User: The target is a bacterial HTH merR-type domain-containing protein.

Target sequence: MSDEVVQEFFSIGDVCQLTDLKPHVLRYWESQFRFLNPAKNRSGNRVYQRREVELIQLVKHLLYTEKYTIDGARQRVDEHRKGGTIRVAAREALAVETLAELERELQQLAEILDGSAPLPPRDGGEASGKRGE

Starting nanobody, numbered sequentially along the chain: EVQLQESGGGLVQAGGSLRLSCAASGSTISSYDVGWYRQAPGKQREVVAVISSDGRTLYVDSVKGRFTISRDNAKNTVYLQMNSLKPEDTAVYYCNVAFGKSEDEEEWGKGTLVTVSS

The two are predicted to dock like this:
């Protein structure tokens, strides 16, 4: 089998790239969720383990997609931590968001093909609107 | 290169107010998230307030209702209005501009000391 490198330790930049979050927002969530308490390396920089990245993905889903309040999200995550289901819940949340994104892209394409929506602008000038297009 | 200069710190009695400023030079910061952080003696640096590029604000619970973050894009400056100050607000306050998603894409100011006496 191939020698895959599985990243188990993440910098704040790695986490922000993976989760599409800004550093200020992630640091704010650490103040709001006691279960988000990453270690620090010798230089004082945050080091996240994979399970903490999974917690962050779940928190993002609860707050942004399911529209929980901070208190509601705390309660939901605590239930998953007690039940040992964080990884499953985080994977389910990611799957739901991926399918919803795919559905939106397919609907946009269908509307373009039917002539009911203009083609999205070409991004030769290095992106406007949604940079993640 | 962007440089950030905090000002407005000082000694104030409990219940008083201070307004911190973070003036940026070398580049505009209007399109980026800006945060105020603080570090009390013997403690780790912690977030206090964030203002996003679209103007949304976030506050930690210990300062909600007392602190207000705002920006003046014409002056390339972000402010932290601190009211009803408490001795536990004593810290060095830093501003941070996040130009991207990694730590090497952030710029920190030098900090300004706030001391709140009881």
């Amino acid at each position: 089998m191939s020698d895959e490198v599985v990243q188990e330790f993440f910098s704040i930049g790695d986490v922000c790239q993976l989760t599409d979050l800004k550093p200020h927002v992630l640091r704010y969530w650490e103040s709001q969720f006691r279960f988000l308490n990453p270690a620090k390396n010798r230089s004082g920089n945050r080091v996240y383990q994979r399970r903490e990245v999974e917690l962050i993905q779940l928190v993002k889903h609860l707050l942004y997609t399911e529209k929980y309040t901070i208190d509601g999200a705390r309660q939901r995550v605590d239930e998953h931590r007690k039940g040992g289901t964080i990884r499953v819940a985080a994977r389910e949340a990611l799957a739901v968001e991926t399918l919803a994104e795919l559905e939106r892209e397919l609907q946009q394409l269908a509307e373009i093909l039917d002539g009911s929506a203009p083609l999205p602008p070409r991004d030769g000038g290095e992106a406007s609107g949604k940079r993640g297009e | 290169e962007v440089q950030l200069q905090e000002s407005g710190g000082g000694l104030v009695q409990a219940g008083g107010s201070l307004r911190l400023s973070c003036a940026a030079s070398g580049s505009t910061i209007s399109s980026y998230d800006v945060g105020w952080y603080r570090q009390a003696p013997g403690k780790q640096r912690e977030v206090v307030a964030v203002i996003s590029s679209d103007g949304r604000t976030l506050y930690v619970d210990s300062v909600k209702g007392r602190f207000t973050i705002s920006r003046d894009n014409a002056k390339n400056t972000v402010y932290l209005q601190m009211n009803s100050l408490k001795p536990e607000d004593t810290a060095v306050y830093y501003c941070n501009v996040a130009f991207g998603k990694s730590e090497d894409e952030e710029e920190w100011g030098k900090g300004t000391l706030v001391t709140v006496s009881s």

Advisor: Every structure and every effect on binding described here comes from computation rather than experiment.

User: The first step is Y59W in the binder's CDR2, where Tyr59 hydrogen-bonds through its backbone to the target's Tyr28. What happens?

Advisor: The edit is predicted to impair binding and is not kept. Trp59 only grazes Tyr28, perhaps because its larger ring fits less comfortably here.

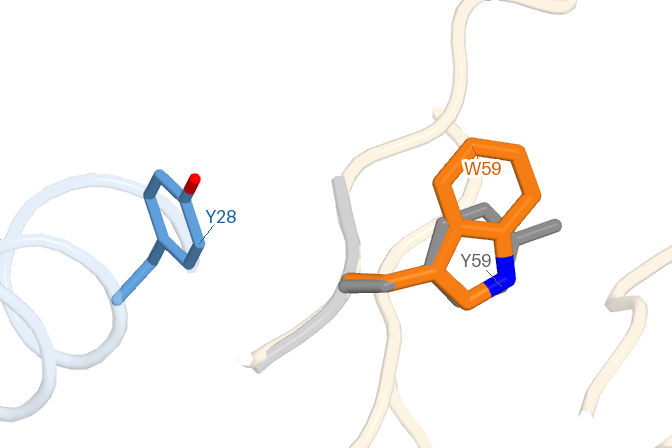
Y59W beside the target's Tyr28, with the old side chain gray, the new one orange and target residues blue. In every panel, a dashed line is a polar contact in that particular model; the discussion ignores those that don't recur across predictions.

User: What about G100P with E103Q in CDR3? Gly100 brushes the target's Pro23, and Glu103 rests against its Ile12.

Advisor: Predicted affinity decreases sharply, with no reliable binding pose. Proline restricts the backbone and glutamine removes a charge, and either could be responsible.

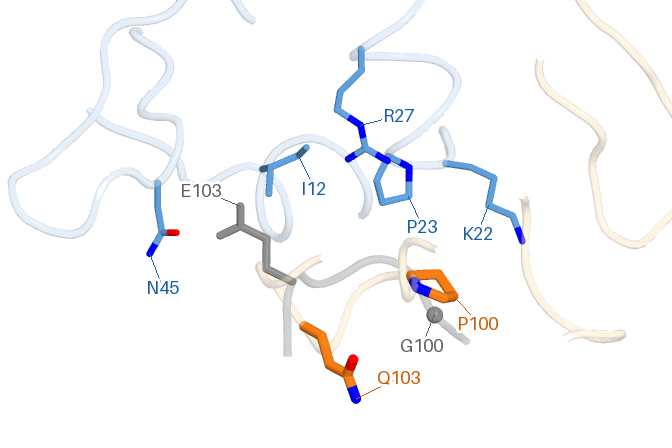
G100P and E103Q near the target's Ile12, Pro23 and Arg27.

User: Next come K101W and E103W. Lys101 lies against the target's Cys16 and Gln17 and forms a salt bridge with its Asp20, while Glu103 contacts its Ile12.

Advisor: This pair comes out far behind in the prediction, and its placement is uncertain. Two bulky rings replacing two charges may be more than the loop can accommodate.

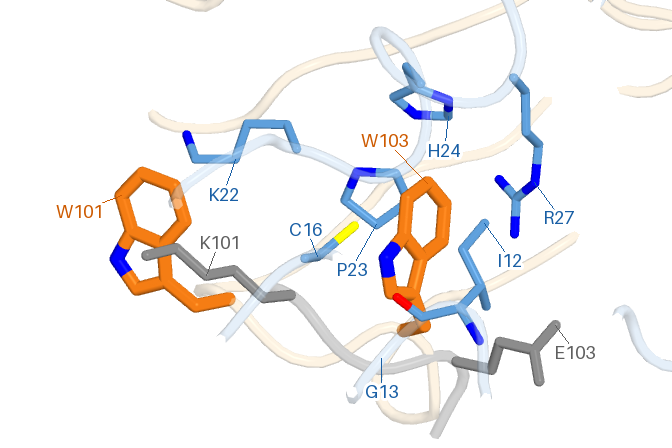
K101W and E103W, laid onto the earlier pose, near the target's Ile12, Cys16 and Pro23.

User: How does G100V fare alone, at the glycine that brushes the target's Pro23?

Advisor: It is predicted to be very damaging, leaving no dependable pose. Both variants that replace Gly100 fare badly, suggesting that the loop needs glycine's flexibility or small size.

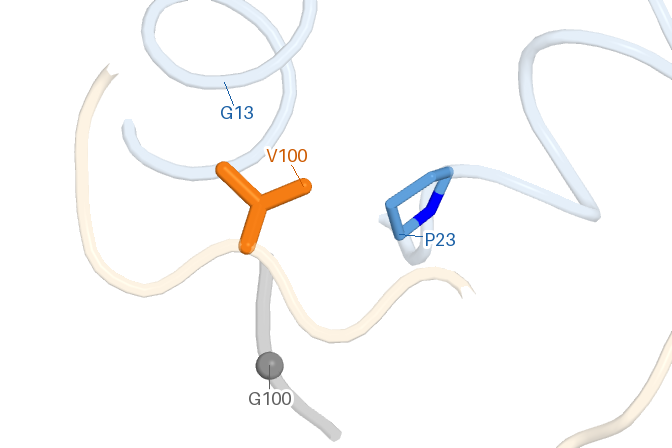
G100V, laid onto the earlier pose, near the target's Gly13 and Pro23.

User: And Y59F, at the tyrosine whose backbone bonds to the target's Tyr28?

Advisor: It is predicted to be tolerated, with no real gain, so the starting sequence remains the best design so far. Phe59 makes only faint contact with Tyr28, and the binder's Asp61 loses its salt bridge to the target's Arg74. Those bonds and the tyrosine hydroxyl all seem dispensable.

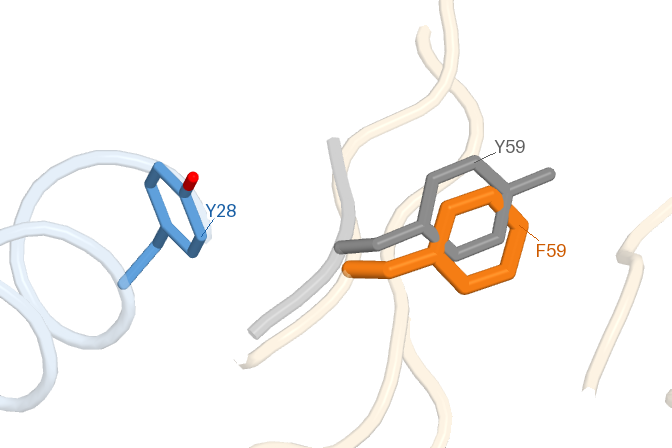
Y59F beside the target's Tyr28.

User: G35L changes a CDR1 glycine whose backbone hydrogen-bonds to the target's His24. What is the result?

Advisor: It is predicted to diminish binding greatly, and no trustworthy pose emerges. His24 nestles among the binder's Tyr37, Val50, Asn96 and Ala98, so leucine may fill space the histidine needs.

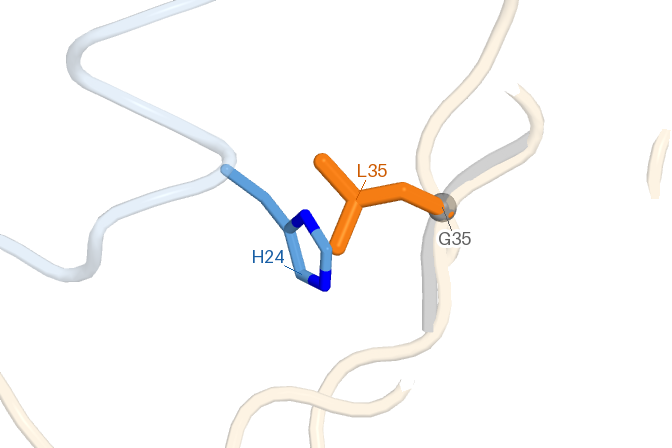
G35L, laid onto the earlier pose, beside the target's His24.

User: Asp33 in CDR1 also makes a backbone hydrogen bond to the target's His24. What does D33T do?

Advisor: Predicted affinity decreases steeply, and the binder has no clear placement. Threonine could make the same backbone bond, so the cause may be its branched shape or the lost negative charge near the target's Lys22.

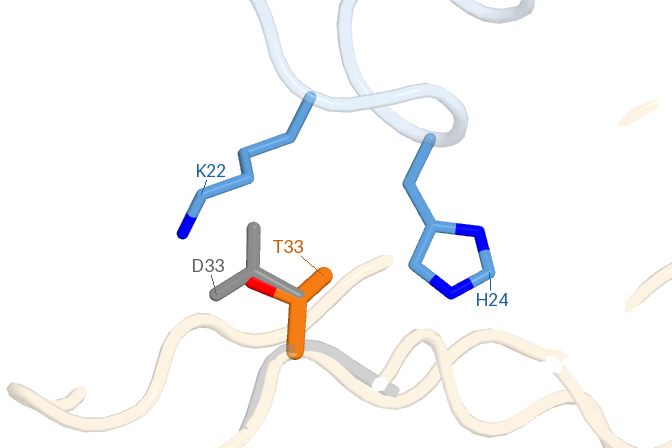
D33T, laid onto the earlier pose, near the target's Lys22 and His24.

User: Suppose Y59W is combined with S102K. Tyr59 has its backbone bond to the target's Tyr28, and Ser102 in CDR3 just reaches the target's Gly13.

Advisor: The combination comes out behind. Lys102 only skims the target's Gly13 and Gln17. Trp59 keeps the backbone bond this time, so losing that bond cannot explain both tryptophan results, and ring size remains a plausible cause.

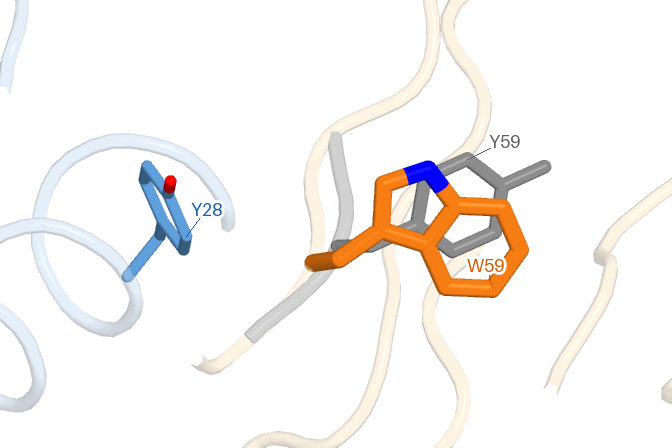
Y59W beside the target's Tyr28.

User: What about V97N with K101M? Val97 in CDR3 has slight contact with the target's His24, and Lys101 meets its Cys16, Gln17 and Asp20.

Advisor: Together they are predicted to impair binding severely, with no convincing pose. Asparagine may unsettle the base of the loop, and methionine cannot form a salt bridge with Asp20, but their effects cannot be separated.

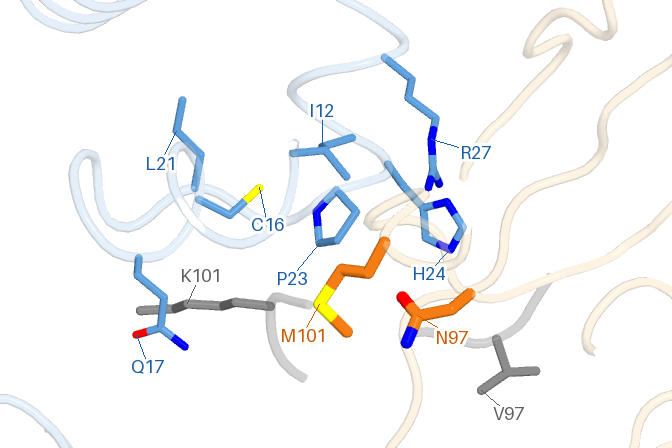
V97N and K101M, laid onto the earlier pose, near the target's Cys16, Gln17 and His24.

User: Leu58 in CDR2 sits against the target's Tyr28. How does L58W do?

Advisor: It falls far behind in the prediction, and the pose is unresolved. Leucine offers a compact hydrophobic surface to the tyrosine ring, and tryptophan probably does not fit the same space.

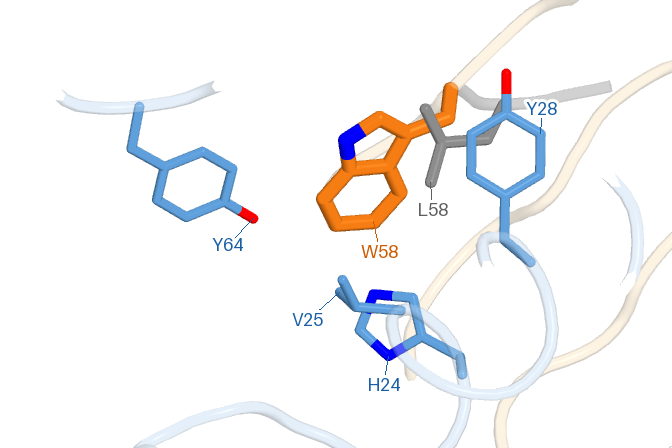
L58W near the target's His24, Val25 and Tyr28.

User: The next step pairs D33E with K101R. Asp33 has the backbone bond to the target's His24, and Lys101 contacts its Cys16, Gln17 and Asp20.

Advisor: Predicted affinity is essentially unchanged, and the pair is not kept. Glu33 retains the backbone bond and leans on the target's Lys22 and His24. Arg101 preserves the Cys16 contact and Asp20 salt bridge, while the binder's Ala98 loses its packing against His24. Both edits conserve charge, which may explain the tolerance.

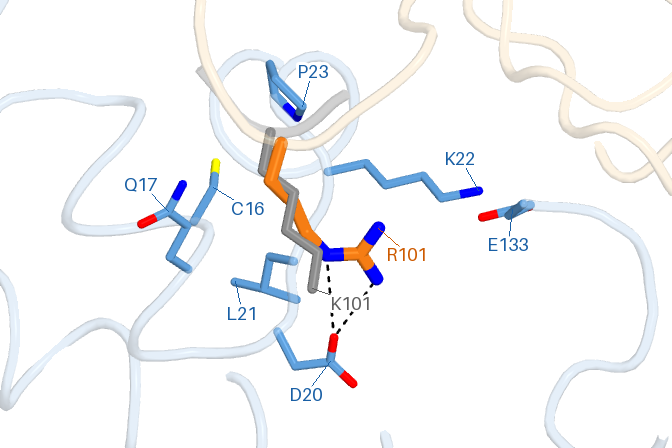
K101R near the target's Cys16, Gln17 and Asp20.

User: And K101D with E103D? Lys101 pairs with the target's Asp20, and Glu103 lies against its Ile12.

Advisor: This step is predicted to be highly damaging and yields no credible pose. Asp101 would put a negative charge near Asp20, and Asp103 has a shorter reach, so either may contribute.

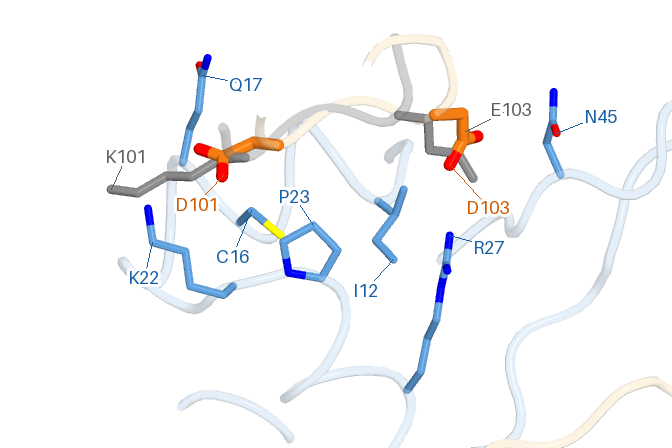
K101D and E103D near the target's Ile12, Cys16, Gln17 and Arg27.

User: Glu106 in CDR3 contacts the target's Pro23 and forms a salt bridge with its Arg27. What does E106Y do?

Advisor: Predicted affinity decreases markedly, and the binder's position becomes uncertain. Tyrosine adds bulk and removes a charged partner for Arg27, so that salt bridge probably matters.

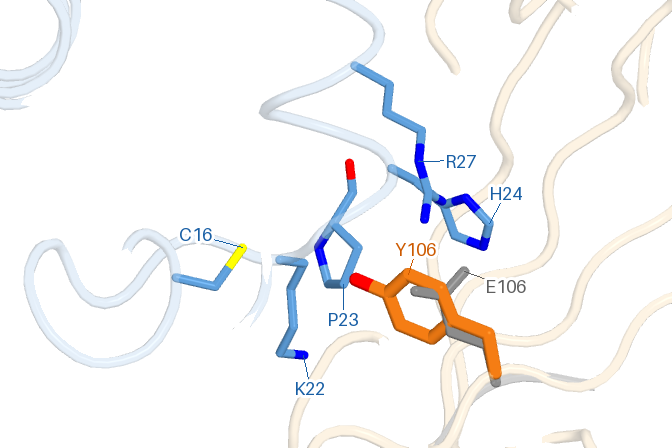
E106Y, laid onto the earlier pose, near the target's Pro23 and Arg27.

User: What about S52L with K101Y? Ser52 in CDR2 has no lasting contact with the target, while Lys101 meets the target's Cys16, Gln17 and Asp20.

Advisor: The pair is predicted to improve binding and becomes the best design so far. Leu52 settles against the target's Val25. Tyr101 spreads over its Cys16, Gln17, Leu21 and Lys22 and hydrogen-bonds to Asp20.

The added packing seems to outweigh the lost salt bridge at 101, along with the loss of the binder's Asp61 bridge to Arg74 and its Ala98 contact with His24. Neither edit is tested alone, so the gain belongs to the pair.

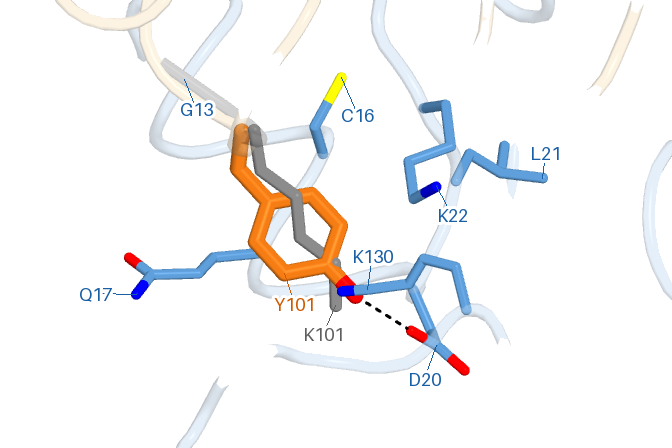
K101Y near the target's Cys16, Gln17, Asp20, Leu21 and Lys22.

User: On that design, what do L58I and E103D do? Leu58 contacts the target's Tyr28, and Glu103 now forms a salt bridge with its Arg27 as well as touching its Ile12.

Advisor: They come out far behind in the prediction, without a reliable pose, and are dropped. Even conservative edits alter geometry: isoleucine branches closer to the backbone, and aspartate may fall short of Arg27. Which matters more is unclear.

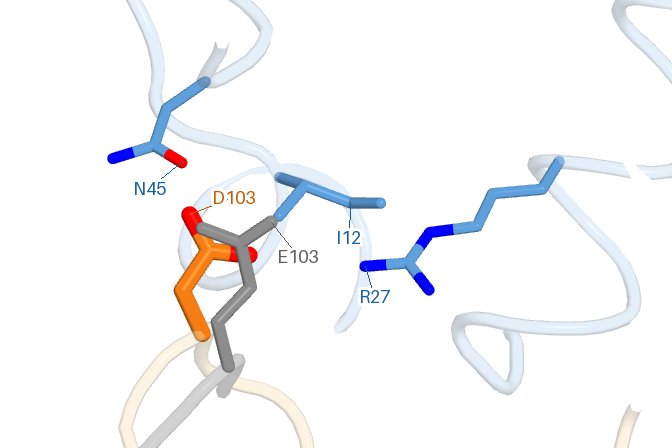
E103D near the target's Ile12, Arg27 and Asn45.

User: Ser53 in CDR2 makes no consistent contact with the target. How does S53L fare?

Advisor: It is predicted to diminish binding heavily, with no settled pose. The contacts do not explain this, though a larger hydrophobic side chain might disturb the CDR2 loop.

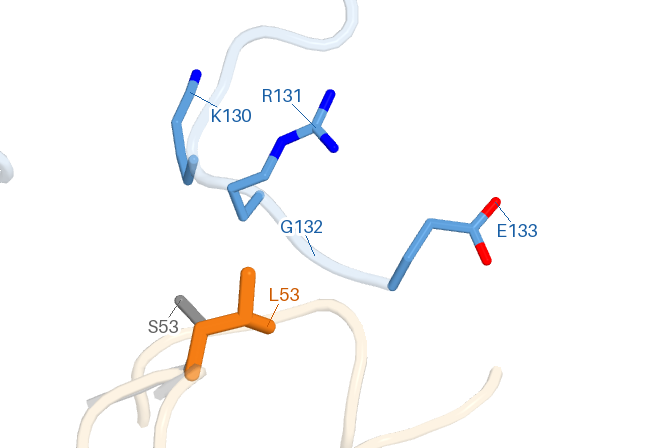
S53L, laid onto the earlier pose, near the target's Lys130, Arg131, Gly132 and Glu133.

User: And S102Y, at the CDR3 serine that just reaches the target's Gly13?

Advisor: This edit is predicted to boost binding and is carried forward. Tyr102 lies along the target's Gly13, Asp14 and Gln17 and hydrogen-bonds to the latter two. Glycine's lack of a side chain probably leaves room for a flat ring on this helix, a surface that serine, and lysine in the earlier pairing, hardly use.

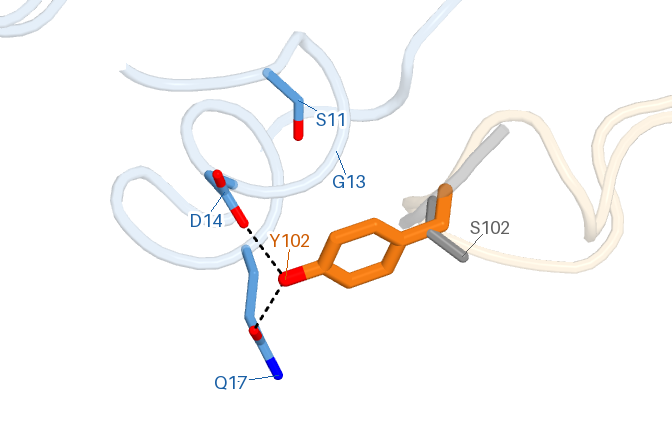
S102Y near the target's Ser11, Gly13, Asp14 and Gln17.

User: Which design is best overall?

Advisor: The one carrying S52L, K101Y and S102Y: EVQLQESGGGLVQAGGSLRLSCAASGSTISSYDVGWYRQAPGKQREVVAVILSDGRTLYVDSVKGRFTISRDNAKNTVYLQMNSLKPEDTAVYYCNVAFGYYEDEEEWGKGTLVTVSS

It comes out far ahead of the start in the prediction, though its modelled interface is only moderately certain.

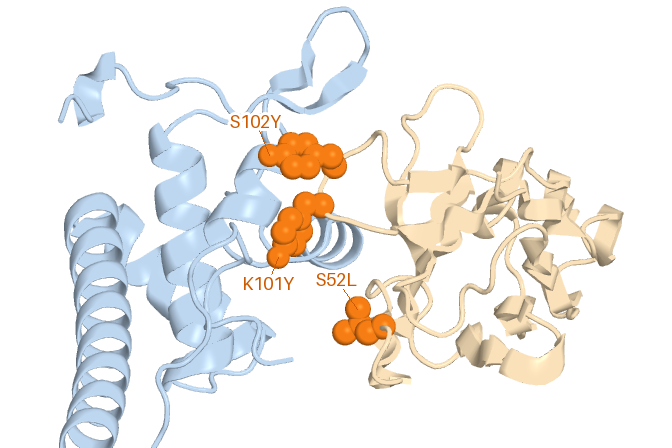
The final complex, with the target pale blue, the binder pale orange and side chains that differ from the start as orange spheres.

User: What does this target want from a binder?

Advisor: The predictions favor a close fit around the target's His24, supplied by the binder's Asp33, Tyr37, Val50 and Asn96, with Gly35 left small. The target's Arg27 is met by a hydrogen bond from Tyr37 and a salt bridge from Glu106. Binder Leu58 covers the target's Tyr28, Glu103 contacts its Ile12, and framework Gln44 bonds to its Lys40.

Along the target's stretch from Gly13 to Lys22, the predictions favor tyrosines at binder positions 101 and 102, combining broad packing with hydrogen bonds. The evidence is clearest for Tyr102. Tyr101 arrives together with Leu52, whose contact with the target's Val25 is not evident in the final model.

On the binder, the predictions favor keeping Gly100, Ser53, an acidic residue at 33 and tyrosine or phenylalanine at 59. Glu103 is also worth keeping, although it is only ever changed alongside other edits. They disfavor tryptophan at 58 or 59, leucine at 35 or 53, and trading the charge of Glu106 for a bulky ring.